# Reading a minibinder interface on a Sphingomonas HEAT repeat protein

The surface in question runs from a short N-terminal strand, along the adjoining helices, onto the helical repeats of a HEAT repeat domain-containing protein from Sphingomonas. A 79-residue minibinder covers it. All structures and binding changes here come from a prediction model's assessment of each interface, not from measurement.

Target: MMMARQKSIGASDLMAELQSDPEWVEQERQRREKHKASVDRLQQEMAPEKGPLMADLAEAGFHIESVWDFVNTSDSYPEAIPVLLKHLPLMTHPVLRQGIGRALAVAEAQGLAGPALLAELRREHDAETRWVFANTLTIVADRKDAEQLRAMLDDPRYEDVRERLHQALKNVS

Starting binder: MRRRSGFAELNRQERRRNRRRAAEYAAQVLNDPEVIEPSPEDREIIEDIVEYYEDHGIEFTEEDEEMVRSLKAILAMQD

Predicted structure:
Amino acid sequence: MMMARQKSIGASDLMAELQSDPEWVEQERQRREKHKASVDRLQQEMAPEKGPLMADLAEAGFHIESVWDFVNTSDSYPEAIPVLLKHLPLMTHPVLRQGIGRALAVAEAQGLAGPALLAELRREHDAETRWVFANTLTIVADRKDAEQLRAMLDDPRYEDVRERLHQALKNVS
Amino acid sequence: MRRRSGFAELNRQERRRNRRRAAEYAAQVLNDPEVIEPSPEDREIIEDIVEYYEDHGIEFTEEDEEMVRSLKAILAMQD
Repeated sequence: MMMARQKSIGASDLMAELQSDPEWVEQERQRREKHKASVDRLQQEMAPEKGPLMADLAEAGFHIESVWDFVNTSDSYPEAIPVLLKHLPLMTHPVLRQGIGRALAVAEAQGLAGPALLAELRREHDAETRWVFANTLTIVADRKDAEQLRAMLDDPRYEDVRERLHQALKNVS
Repeated sequence: MRRRSGFAELNRQERRRNRRRAAEYAAQVLNDPEVIEPSPEDREIIEDIVEYYEDHGIEFTEEDEEMVRSLKAILAMQD
């Protein structure tokens, strides 16, 4: 059976077509420069808190460039969990708090990370970070966390994350 | 307030699965000029990742950044 028509283009042919357009080339250069500057700025902001975290992780055997390397790996890292829990309450930068929060969303942290995440959620004001902590609780909370979860579900301060906290309670019940 | 990307609301395993599907599509397009369009589900996954990357690029590896750049170009050609 023959294909009725071809609608696709390979990435190399696509790149050649775009590279021949001077307006696209200049816009892409500007986007890349803006993106790099933004990343560099965030790295500078995080450096005072990231350094001690990376040092403790290295002592535990983890030689990574960013906590997001844990989020992006398929590998297990049970020996990193205590280090992440130590540093979570010490972080103020939202990228680091969110990165640690997501890195803790693993089976190895179940039964261990619940109390710390509940404590940090109670004092966290950033909506995205609050969602991350509540979402991680759906993975790592256990039965001992159920009473605090029920209390939060009745508290209007947690309305923004109520659905996630409800799921966490359901998972441990 | 800006709505969160669908990618932002994925757990670690879901993020990994969707990045893999997006990378597989990008690789298919690179290696086979007869690949025409992603499935509707794959298109939504790809668009969520591209949208998420714009404000969260620091979370991505160099390999993922190259994948996202390819996906942006592919989506632009299909519009």

Mutations are always on the binder, and each mutant is built on and compared with the incumbent, the best design so far.

## The strand and surrounding loops

Leu10→Ala/Pro33→Gly changes two loop residues whose backbones hydrogen-bond to target Arg102 and Ser8, respectively. The predicted hold on the target tightens, and this becomes the incumbent. Gly33 and Val35 now pair backbone to backbone with target Ala11 and Ile9, while binder Asp32 and Glu34 bond to target Ser12 and Ser8. Glycine supplies flexibility and the backbone NH that proline lacks, which may permit this pairing, though Ala10 could also contribute.

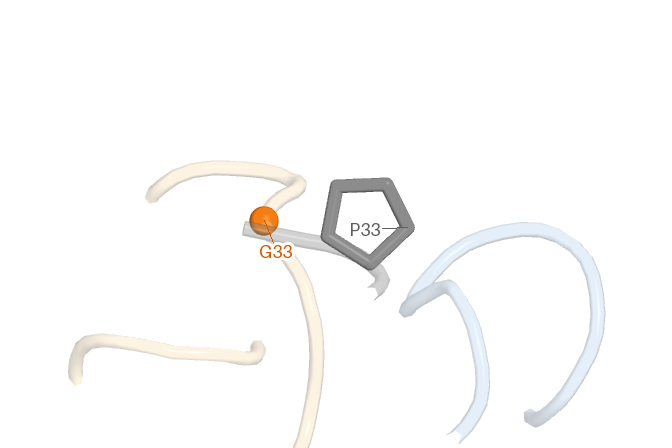
Pro33→Gly with the old binder laid onto the new pose, old side chain gray and new orange; target residues, blue in these close-ups, are too distant to appear. Each close-up shows one of several predicted models, with close polar atoms joined by dashes; the text counts only contacts that most of the models share.

Val35→Asn/His56→Lys/Glu59→Leu replaces residues contacting target Ile9 and Ala11, Glu128, and Trp68, respectively. Binding would probably be severely compromised. The model cannot place this mutant confidently, so there are no new contacts to interpret.

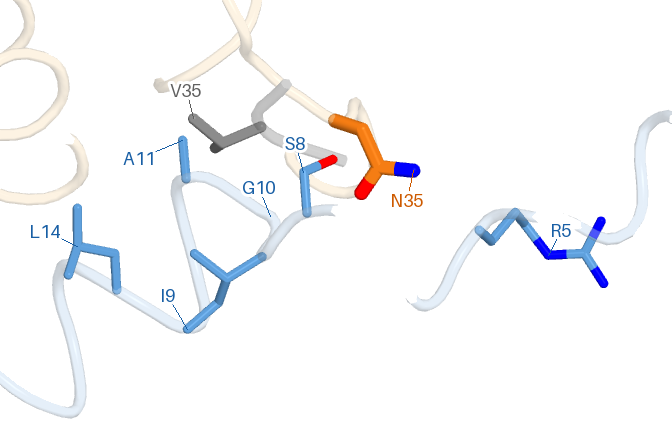
Val35→Asn beside target Ser8, Ile9, Gly10, Ala11 and Leu14.

In Arg16→Gly/Asp32→Ser/Glu59→Trp, the old residues graze target Ser74, bond to the Ser12 backbone and rest on Trp68. The prediction: a far worse binder. Trp59 still meets target Trp68, but Ser32 drops the hydrogen bond, and binder Arg12 loses its bonds to the backbone of target Phe70, Val71 and Thr73. Glycine may destabilize the helix carrying Arg12.

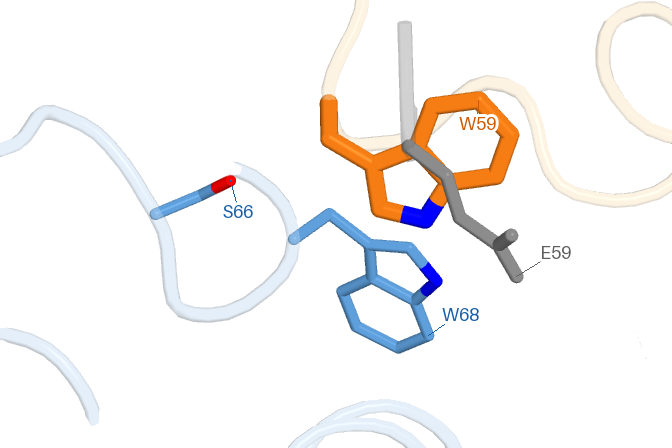
Glu59→Trp with target Ser66 and Trp68.

Gln28→Leu/Val35→His/Met77→Tyr alters a faint contact with target Ala11, the strand residue paired with Ile9, and another side chain lying on Ile9. In silico, it looks like a major downgrade. His35 keeps the pairing and, like Tyr77, reaches target Leu14, but binder Glu37 loses target Lys7. The bulkier rings may crowd the strand.

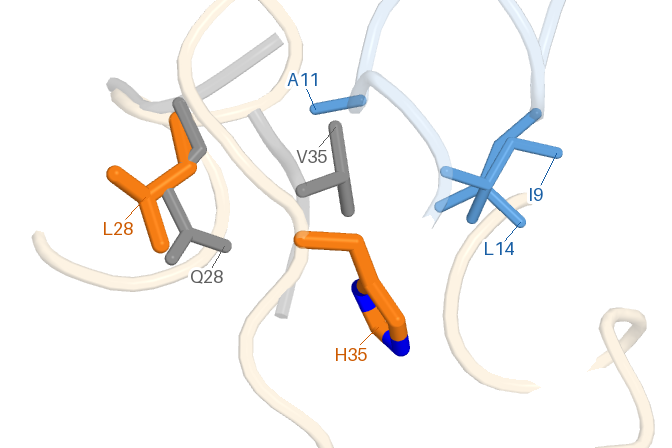
Val35→His and Gln28→Leu near target Ile9, Ala11 and Leu14.

Glu9→Ile/Glu34→His/Glu37→Gln swaps glutamates that lie on target Trp131, bond to Ser8 and Ile9, and pair with Lys7. Predicted binding is impaired. Ile9 and Gln37 keep their partners, whereas His34 only brushes the target strand, so its missing hydrogen bonds are a plausible cause.

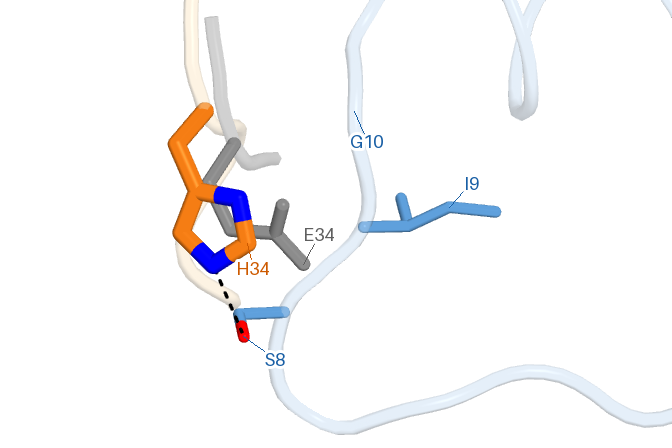
Glu34→His alongside target Ser8, Ile9 and Gly10.

Asn11→His/Glu34→Tyr changes a residue skimming target Asn135 and the same strand-bonding glutamate. The modelled hold loosens drastically. No reliable pose emerges, although the result fits a preference for Glu34 over a ring.

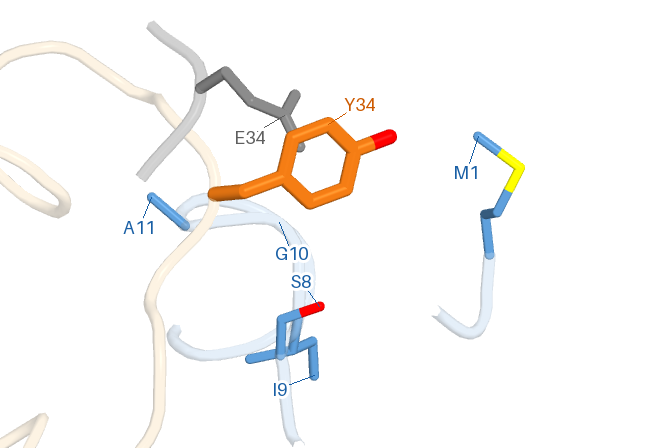
Glu34→Tyr with target Met1 and Ser8 through Ala11.

## The N-terminal loop and the turn after helix 2

In Arg4→Leu/Asn11→Thr/Gly57→Pro, Arg4 has no steady partner, Asn11 skims target Asn135, and Gly57 grazes target His35 and Val39. Binding would probably improve, making this the incumbent. Leu4 settles on target Glu128, Thr11 remains peripheral, and Pro57 packs against target Leu42. Proline plausibly adds nonpolar contact while stiffening the turn.

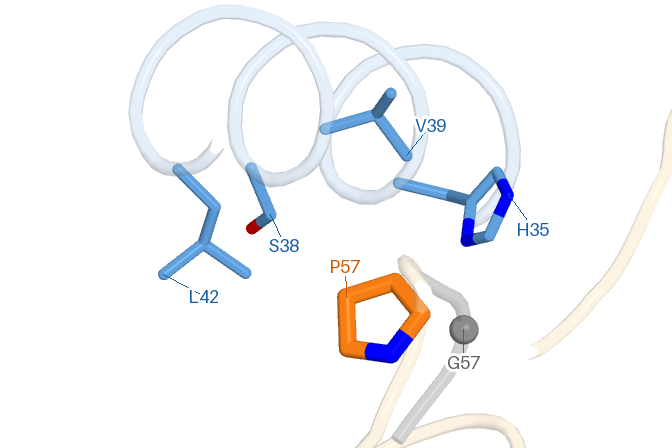
Gly57→Pro facing target His35, Ser38, Val39 and Leu42.

Leu4→Ala trims the side chain on target Glu128. The prediction: essentially no change in binding, and Leu4 stays. Ala4 makes no lasting contact, so leucine's packing is unlikely to explain the previous gain.

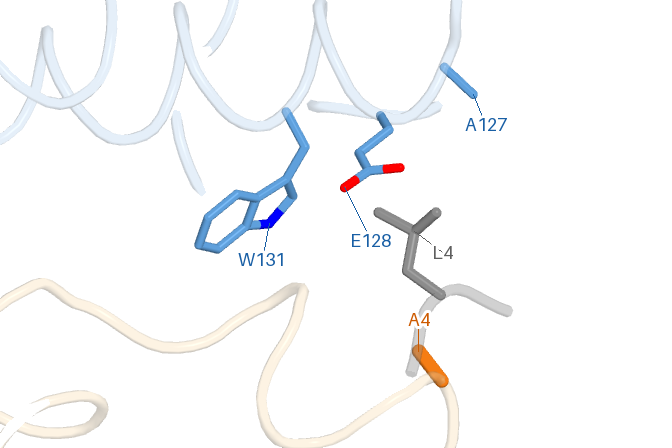
Leu4→Ala near target Ala127, Glu128 and Trp131.

## The strand's far end and the target tryptophans

Glu9→Gly/Ile36→Thr/Ala73→Val changes residues resting on target Trp131, Gln6 and Met15. Computationally, it looks like a downgrade. Val73 adds target Leu14 and Leu18, but Gly9 and Thr36 retain only glancing contacts, and binder Val29 leaves target Met15. Those losses may outweigh the extra packing.

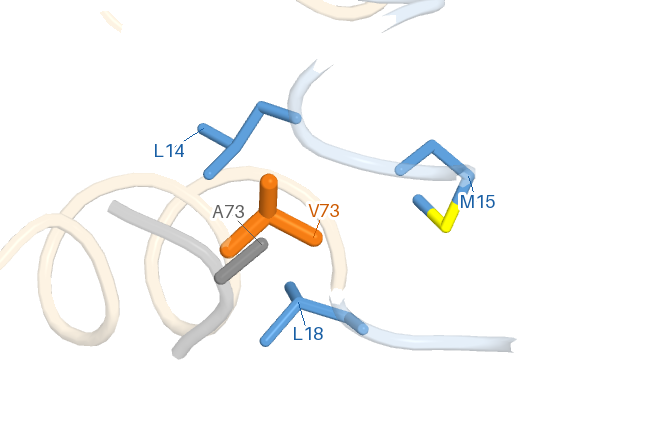
Ala73→Val among target Leu14, Met15 and Leu18.

Glu37→Leu replaces a residue whose backbone bonds to target Gln6 and Lys7. Predicted binding is preserved, and the incumbent stands. Leu37 loses the Gln6 bond but still pairs with and packs against Lys7, suggesting that the backbone matters more here than the charge.

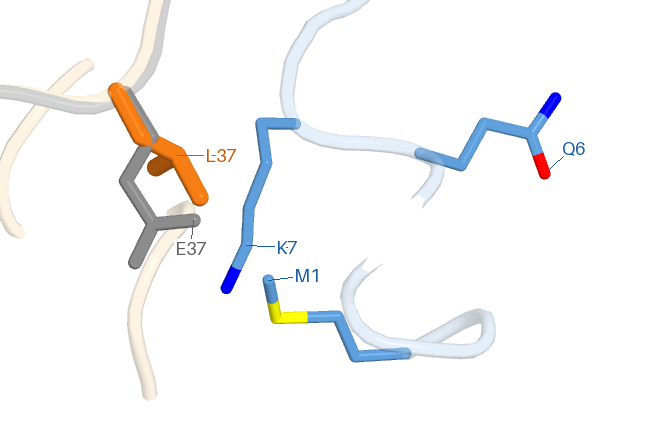
Glu37→Leu with target Met1, Gln6 and Lys7.

Ile36→Ser/Glu59→Leu changes the residues against target Gln6 and Trp68. The predicted hold loosens sharply. Leu59 stays on Trp68, but Ser36 hardly reaches the target and binder Pro57 leaves target Leu42. Serine may support the strand poorly, or position 59 may need its charge; this mutant cannot separate the two.

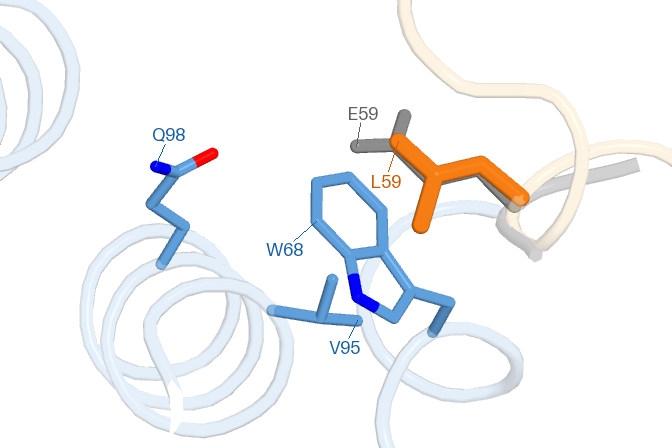
Glu59→Leu beside target Trp68, Val95 and Gln98.

Glu9→Leu/Tyr52→Ser/Glu54→Gln alters the contact with target Trp131, light touches on Trp68, Arg102 and Glu128, and another on Arg31. Binding would probably suffer badly. Leu9 keeps target Trp131, positions 52 and 54 disengage, and binder Arg12 and Arg15 lose contacts with target Arg102. Tyr52 may help brace this region.

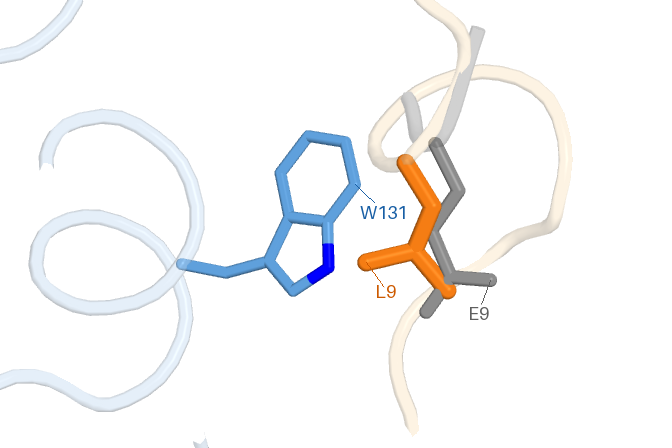
Glu9→Leu against target Trp131.

## Helix 3 and the wider interface

In Arg15→Ile/Met77→Ile, Arg15 lies against target Arg102 despite their like charges, and Met77 brushes the target strand and Leu14. The prediction: a much worse binder. The isoleucines pack on Arg102 and Leu14, while binder Val29 and Lys72 lose target Met15 and Arg31. Removing an apparent repulsion is not enough, and β-branching may suit these helices poorly.

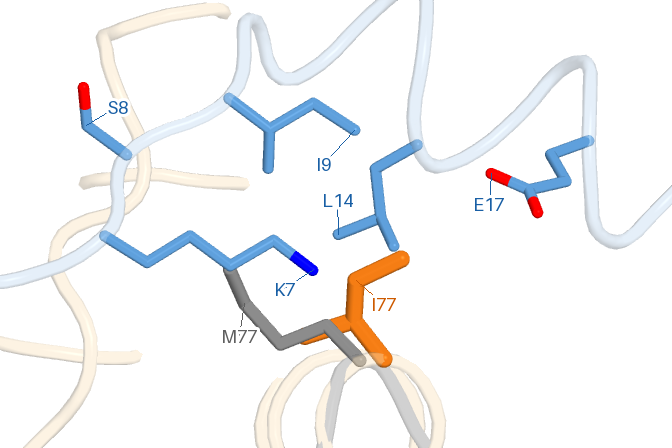
Met77→Ile near target Lys7, Ser8, Ile9, Leu14 and Glu17.

Ala10→Leu/Gly33→Pro/Pro57→Gly restores starting residues at positions contacting target Arg102, Ala11 and Leu42. In the model, it looks like a large downgrade. Leu10 keeps its backbone bond, but the contacts with target Ala11, Ser12 and Leu42 disappear. That points toward Gly33 and Pro57 without isolating either.

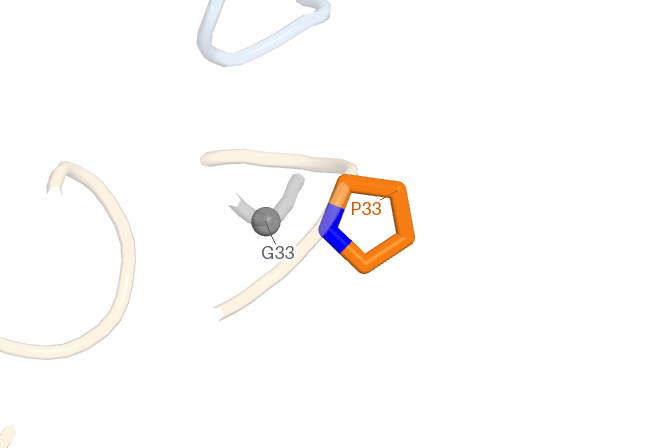
Gly33→Pro, with no target residue near enough to draw.

Lys72→Arg changes a side chain lying against the similarly charged target Arg31. Predicted binding is improved, and the mutation is kept. Arg72 still packs there and adds a salt bridge to target Glu28, probably thanks to its longer reach and broad guanidinium group.

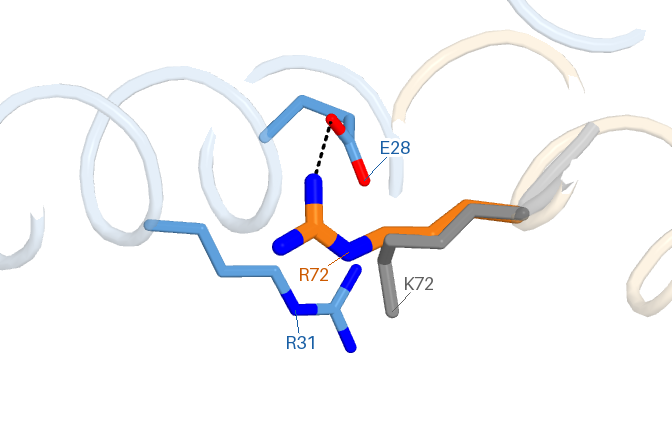
Lys72→Arg with target Glu28 and Arg31.

## What this surface asks of a binder

The best design carries Arg4→Leu/Leu10→Ala/Asn11→Thr/Pro33→Gly/Gly57→Pro/Lys72→Arg and is predicted to bind far better than the start, with a confidently modelled interface.

Final binder: MRRLSGFAEATRQERRRNRRRAAEYAAQVLNDGEVIEPSPEDREIIEDIVEYYEDHPIEFTEEDEEMVRSLRAILAMQD

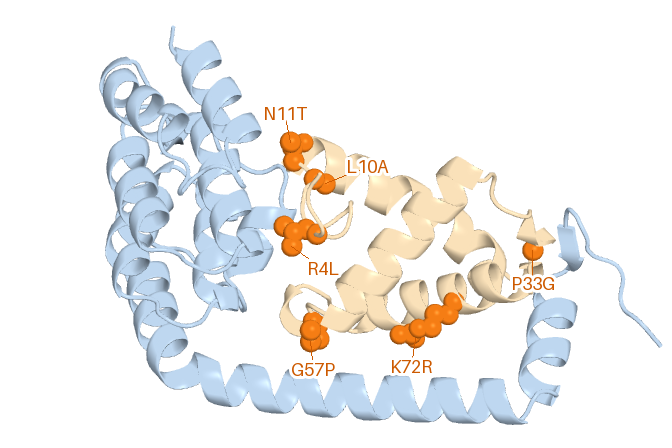
The final complex, target pale blue and binder pale orange, with side chains that differ from the start as orange spheres.

The predictions favor backbone pairing along target Lys7 to Ala11, with flexible Gly33, hydrogen-bonding Glu34 and compact, nonpolar Val35 on the binder. They also favor nonpolar Pro57 at target Leu42 and, in the only gain traced to a single mutation, Arg72 reaching target Glu28.

Several unchanged binder residues complete the modelled interface. Arg12 bonds to the target backbone around Phe70 to Thr73, Ile58 fills the largely hydrophobic patch around target Val39, Leu42 and Met46, and Tyr53 and His56 bond to target His35 and Glu128. Binder positions 4 and 37 tolerate the single swaps tried.

The predictions disfavor proline at binder position 33, rings at 34 or 35, small polar residues at 36, and replacing Glu9, Glu59 or Met77. Those warnings all come from combined mutations, so treat them as provisional.